Researcher: The target is an OmpA family protein from Pseudoalteromonas: MLKAQHMATVSQQAVTQLSFAVQFRTGTAQVESVYVDQLNSIIDLLNSDSRLSVQLYGYADQRGHSDDNSALSLSRSKNIAQYMLQNGIAMERIAIAGLGEEQAMFQSDDPEGLFFDRRVIIKVNDHLQKKSL
The starting design is a 79-residue minibinder: DNLTKEEVLKVLSEIQNSDPESIEALEAQIKILIKMRNKLKKQLKTAEPDDIRELRVLIQLTINEIKIDIMKIIIMKRQ

Folding the sequences together gives this model.
């Protein structure tokens, strides 16, 4: 018996503002197991609403060479994208980027900041843009 | 009064394995998660160096879970 037929409409802009972070250990693109259940939850959300897509932005901290950081950051986003593909998310719903250390905000002597810079940001987007009125 | 890793992961697992069917249930989960996040942030302020990375990961997992529940609410409101 379905009684929830009068669901409130939520702003599509609010959905496109949500982002999740997966943190990485120094020098690796390995997705740590503690994040896997949350990735599965995000995949379930994407499967529940075909209008959603995802952008994956990989980052590295400022240590090392820029070419190595570009490759590492891309590998981080690729690994999450590959997991999503294996779990049924269509390729056209996933966009990846490796941004290297371009967005790094913290110096090598700041371990807390370096932790924050070693990440993939999972940004959930809605294909329905603000409708022109 | 500090939360252990095992206690945090247990809460996250229970929420991840739940299937709340109402916005009210999701909001109740979010309140629990916010209290846990705040407690972990307080622990971080006095943490020993060896515990800092673990606490940062636990905080990030908690924040992610809050956002997952918010997104579930948003989707429920859209239909």
How does it sit?

Modeller: Mainly through its third helix. Binder Leu61, Ile68, Met71 and Ile75 lie along a largely hydrophobic target surface that includes Val34, Tyr35, Phe20 and Leu45, with charged contacts at either end. All structures and effects here are computed predictions, not measurements. Each candidate is compared with the template, the best design so far.

Researcher: Does swapping binder Ile75 to Gln, together with Gln79 to His, hurt binding?

Modeller: Yes, predicted binding falls sharply. Ile75 rests against target Leu45, whereas Gln only grazes Asp49 and Leu52. The binder shifts, and its Lys72 also leaves Leu45. Position 79 makes no lasting contact either way. Lost hydrophobic packing is a plausible cause, though neither swap is isolated.

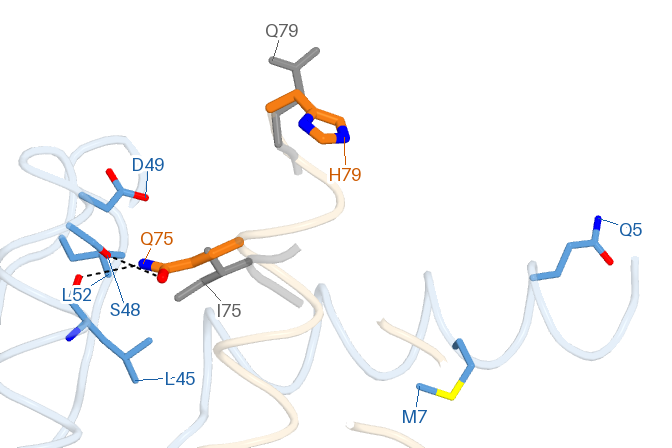
Ile75 to Gln and Gln79 to His near target Leu45, Asp49 and Leu52, with old side chains gray, new ones orange and target residues blue. Only one of the repeated predictions is pictured each time, with dashes for its possible hydrogen bonds; the description keeps to bonds found in a majority of the models.

Researcher: Is binding preserved, improved or reduced by Arg56 to Glu?

Modeller: Greatly reduced, in the prediction. Arg56 lies against target Phe115 and forms a salt bridge with Glu112. With Glu, the binder cannot be placed reliably, perhaps because acid would face acid.

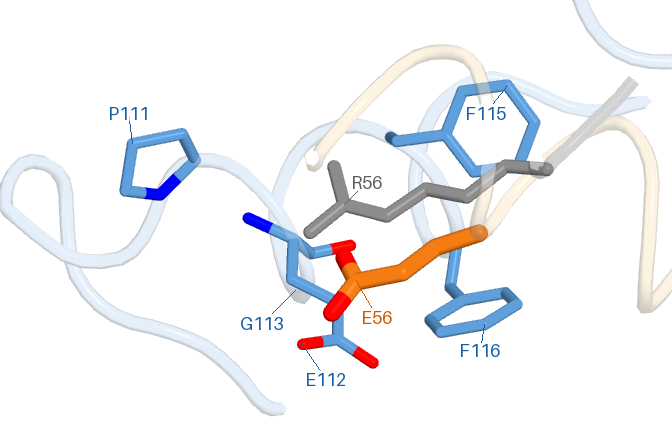
Arg56 to Glu, overlaid on the earlier pose, near target Glu112 and Phe115.

Researcher: Would Arg56 to Lys be worth keeping?

Modeller: Not especially; predicted binding barely changes. Lys only brushes target Glu112, losing the salt bridge and the Phe115 contact, while binder Lys67 gains target Leu18. That bridge seems dispensable. The template keeps Arg.

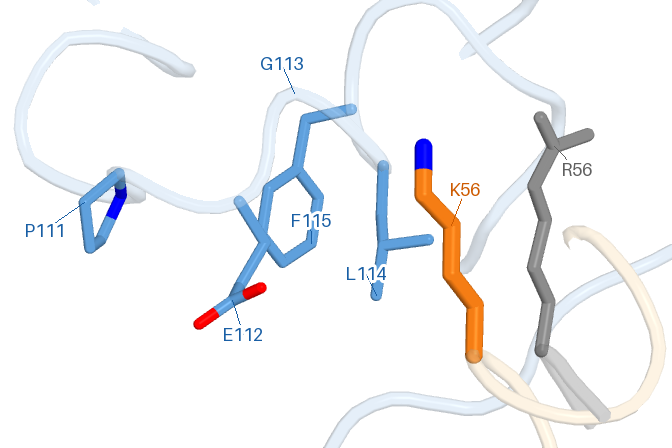
Arg56 to Lys beside target Glu112 and Phe115.

Researcher: Should I worry about Leu61 to Trp?

Modeller: Yes, binding is predicted to be much worse. Leu61 nestles against target Val34 and Tyr35, with a backbone hydrogen bond to Gln38. The Trp candidate finds no dependable placement, suggesting its double ring is too bulky here.

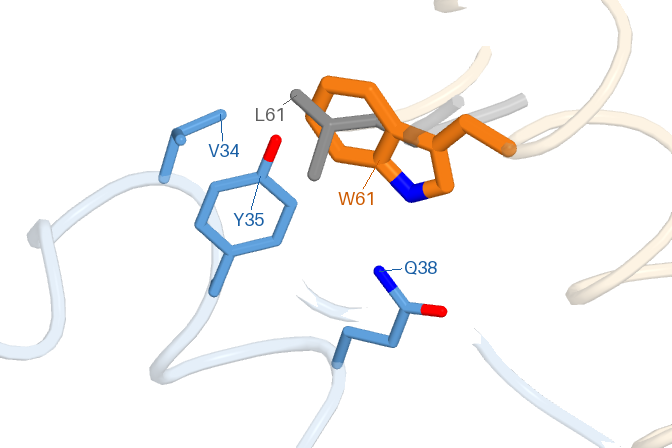
Leu61 to Trp beside target Val34, Tyr35 and Gln38.

Researcher: Is binding lower or higher after Leu61 to Glu with Glu65 to Lys?

Modeller: Far lower, as modelled. In the template, Glu65 hydrogen-bonds to target Gln38, near Leu61's hydrophobic patch. This candidate has no trustworthy pose. Burying a charge at 61 could be costly, but either swap may contribute.

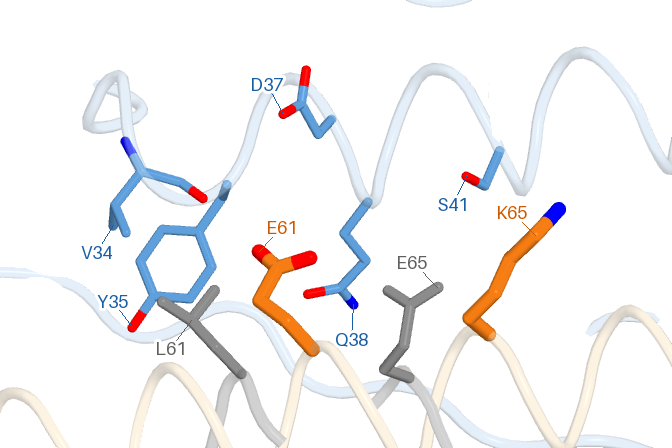
Leu61 to Glu and Glu65 to Lys near target Val34, Tyr35 and Gln38.

Researcher: Does Ile68 to Leu hurt binding?

Modeller: Yes, severely, by the prediction. Ile68 sits mid-interface among target Phe20, Gln38, Ser41 and Ile42, and Leu yields no convincing complex. The two are equally large and oily but branch differently, so shape probably matters.

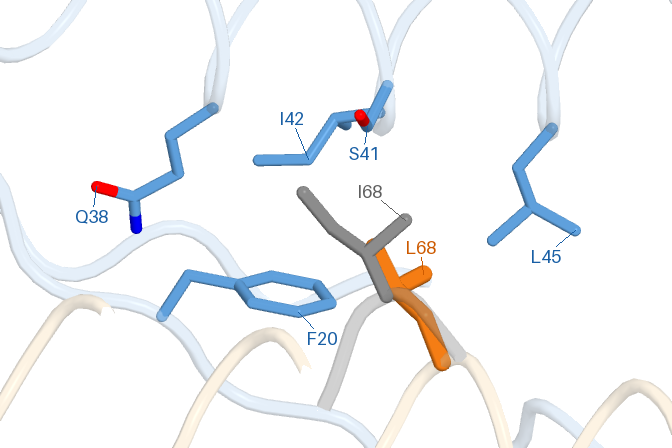
Ile68 to Leu among target Phe20, Gln38, Ser41 and Ile42.

Researcher: Does Glu65 to Gln preserve, improve or reduce binding?

Modeller: It improves predicted binding, and this candidate becomes the template. Glu's hydrogen bond to target Gln38 gives way to a glancing contact, which doesn't explain the gain. A neutral amide may be easier to accommodate near the acidic target Asp37.

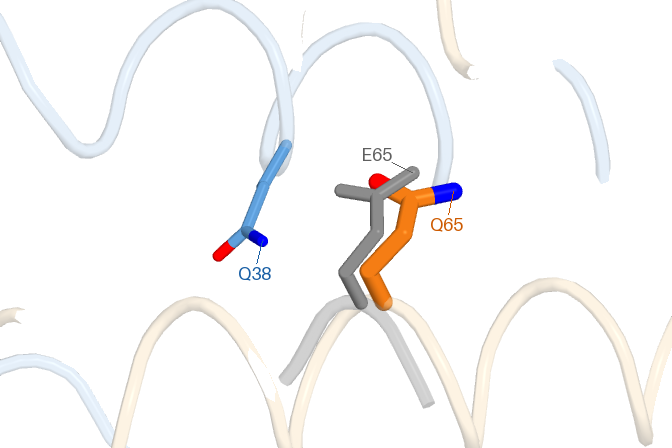
Glu65 to Gln beside target Gln38.

Researcher: If Arg78 to His were adopted, would it be worth keeping?

Modeller: No, predicted binding declines. Arg78, in the loop after the third helix, forms salt bridges with target Asp49 and Asp126, despite the positive Arg51 nearby. His, shorter and mostly neutral, meets target Ser11 instead. Binder Arg56 gains a hydrogen bond to target Glu112's backbone, apparently too little to compensate.

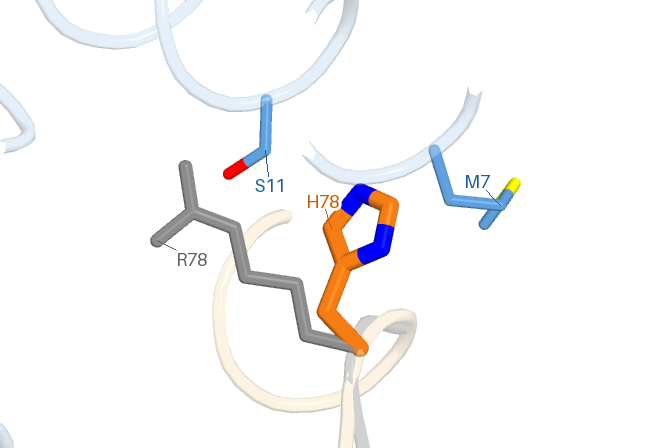
Arg78 to His near target Met7 and Ser11, with the old binder overlaid on the new pose.

Researcher: Might Leu61 to Tyr wreck binding?

Modeller: Yes, it is predicted to worsen greatly. Like Leu, Tyr touches target Val34, Tyr35 and Gln38 and keeps the backbone hydrogen bond. The contacts don't account for the drop, though with Trp it suggests large rings fit poorly.

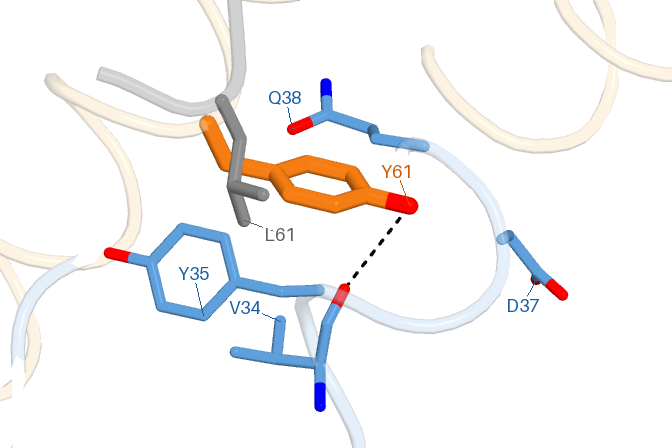
Leu61 to Tyr beside target Val34, Tyr35 and Gln38.

Researcher: Is binding lower or higher with Ile68 to Glu?

Modeller: Much lower, in the prediction, and the binder's position becomes uncertain. Glu would bring a charge to where Ile meets target Phe20 and Ile42. Given the Leu result, this site seems to need both Ile's hydrophobicity and its shape.

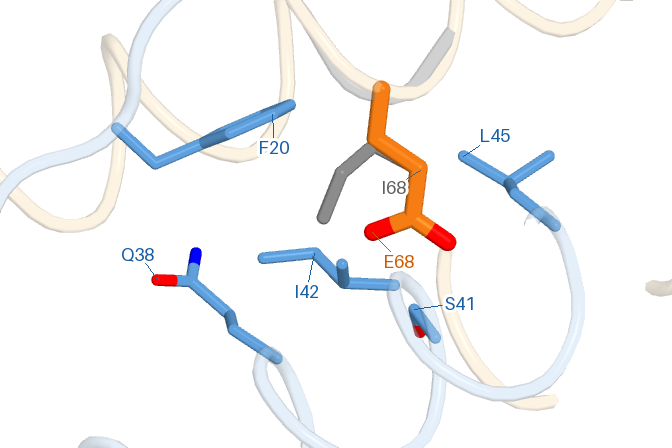
Ile68 to Glu, overlaid on the earlier pose, near target Phe20 and Ile42.

Researcher: Does Leu61 to Gly hurt binding?

Modeller: Yes, the predicted loss is large. The backbone hydrogen bond to target Gln38 survives, but packing against Val34, Tyr35 and Gln38 disappears, and binder Asn64 stops leaning on Gln38. The patch apparently needs filling, by a side chain about Leu's size.

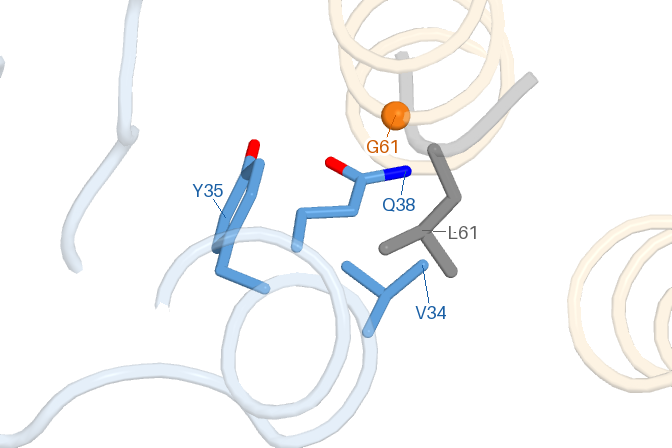
Leu61 to Gly beside target Val34, Tyr35 and Gln38.

Researcher: Is binding preserved, improved or reduced following Arg56 to Ile?

Modeller: Sharply reduced, as computed. In this template Arg56 contacts target Phe116, and Ile does too, but the binder moves. Its Leu44 and Pro49 reach target Glu112, while its Arg53 leaves target Arg25 and Glu32. A stiff, branched side chain may force a less favorable seating.

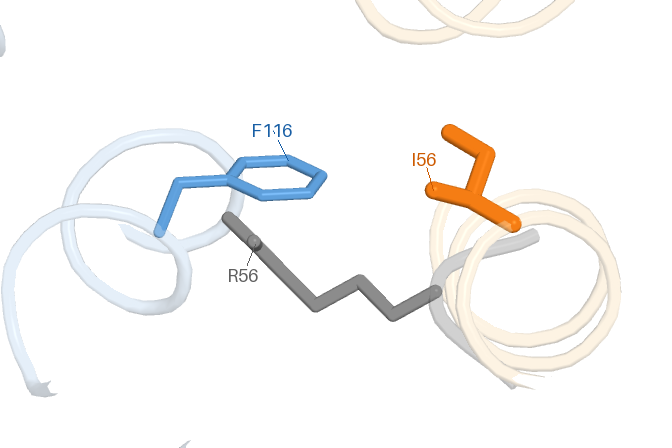
Arg56 to Ile beside target Phe116, with the old binder overlaid on the new pose.

Researcher: Would Gln60 to Val be worth adopting?

Modeller: No, predicted binding declines steeply. Gln60 rests on target Ala21. Val turns up against Phe20, Ser41, Ile42 and Leu45, roughly where binder Ile68 belongs in the template, so the binder docks differently. An extra oily residue may encourage that alternative.

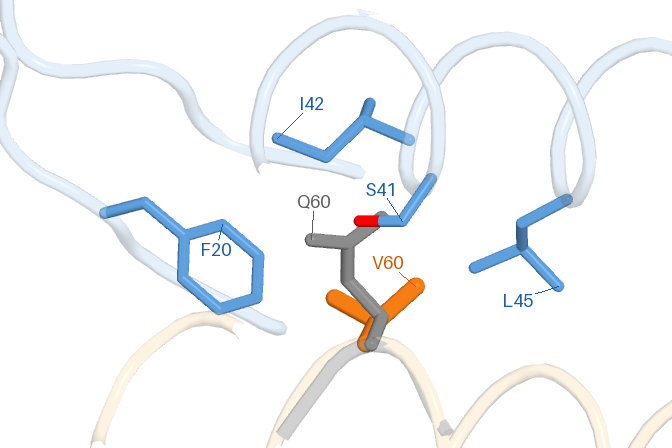
Gln60 to Val near target Phe20, Ser41, Ile42 and Leu45, with the old binder overlaid on the new pose.

Researcher: I'm worried Arg56 to Gly might wreck binding. Should I be?

Modeller: No, it is expected to enhance binding, and it joins Gln65 in the template. Gly gives up target Phe116 and just skims Gln23, while binder Arg53 loses its salt bridge to target Glu32. Those contacts don't explain the gain. Perhaps this spot tolerates flexible Arg or Lys, resists branching or negative charge, and does best left empty.

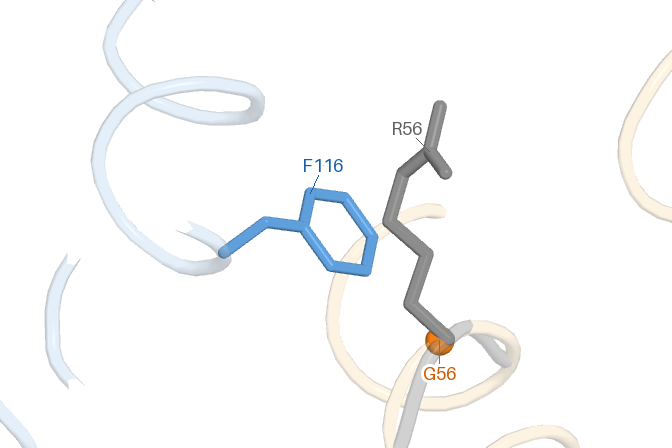
Arg56 to Gly near target Phe116.

Researcher: Is binding lower or higher after Gln16 to Asn with Met71 to Leu?

Modeller: Higher, as predicted, so both enter the template. On the binder's first helix, Gln16 hardly reaches the target, whereas Asn hydrogen-bonds to target Ser41 and the Asp37 backbone. Leu71 keeps Met's hydrophobic partners, target Leu18, Leu45 and Leu52. Binder Arg53 regains its bridge to Glu32, and Gln65 hydrogen-bonds to Gln38. The new bonds may help, but neither swap can be credited alone.

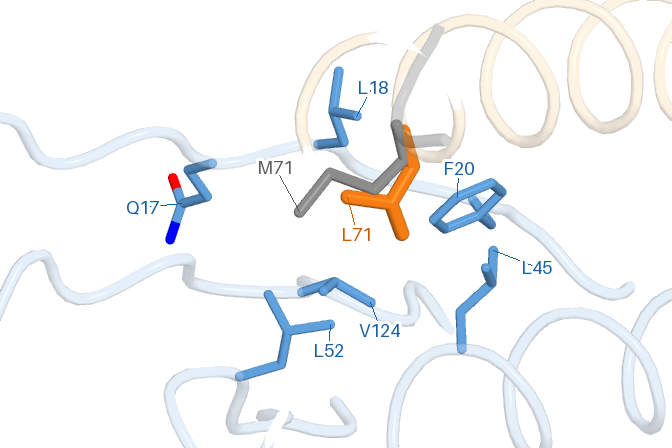
Met71 to Leu among target Leu18, Leu45 and Leu52.

Researcher: Does Arg53 to Lys hurt binding?

Modeller: No, predicted binding is essentially unchanged. Both touch target Phe115. Lys loses the Glu32 salt bridge and Arg25 packing, but also escapes the nearby positive charges of target Arg25 and Arg118, so the effects may cancel. The template keeps Arg.

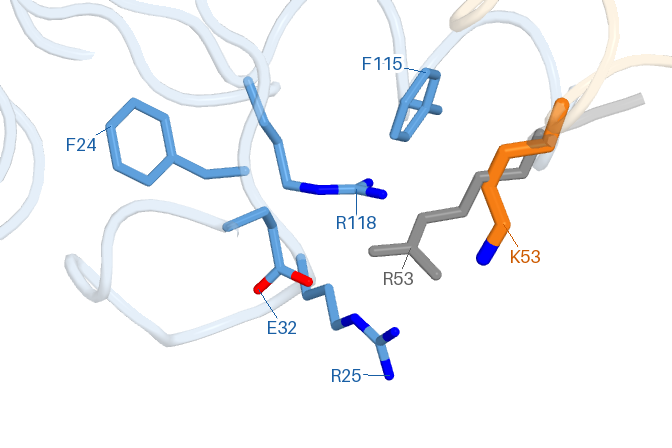
Arg53 to Lys near target Arg25, Glu32, Phe115 and Arg118.

Researcher: Which design comes out best overall?

Modeller: The one carrying Gln16 to Asn, Arg56 to Gly, Glu65 to Gln and Met71 to Leu. It is predicted to bind far better than the start, with a confidently modelled interface.
Its sequence is: DNLTKEEVLKVLSEINNSDPESIEALEAQIKILIKMRNKLKKQLKTAEPDDIRELGVLIQLTINQIKIDILKIIIMKRQ

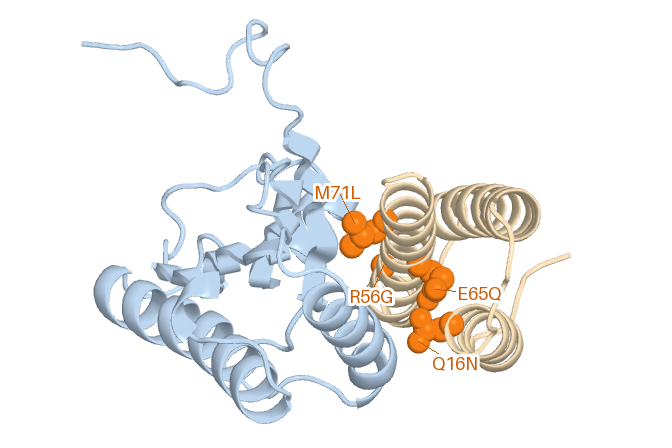
The whole final complex, target pale blue and binder pale orange, with side chains that differ from the start as orange spheres.

Researcher: What does this target want from a binder?

Modeller: The predictions favor a helix with closely fitted aliphatic side chains: Leu61 against target Val34 and Tyr35, Ile68 against Phe20 and Ile42, and Leu71 and Ile75 over Leu45 and Leu52. Neutral amides border them: binder Asn64 and Gln65 bond to target Gln38, Gln60 covers Ala21, and Asn16, tested only with Leu71, reaches Ser41. At the ends, the predictions favor Arg78 facing target Asp49 and Asp126, Gly at 56, and either Arg or Lys at 53. They argue against large rings or Gly at 61, Leu or Glu at 68, Glu or Ile at 56, Val at 60, His at 78 and, less certainly, a charge at 61 or a polar residue at 75.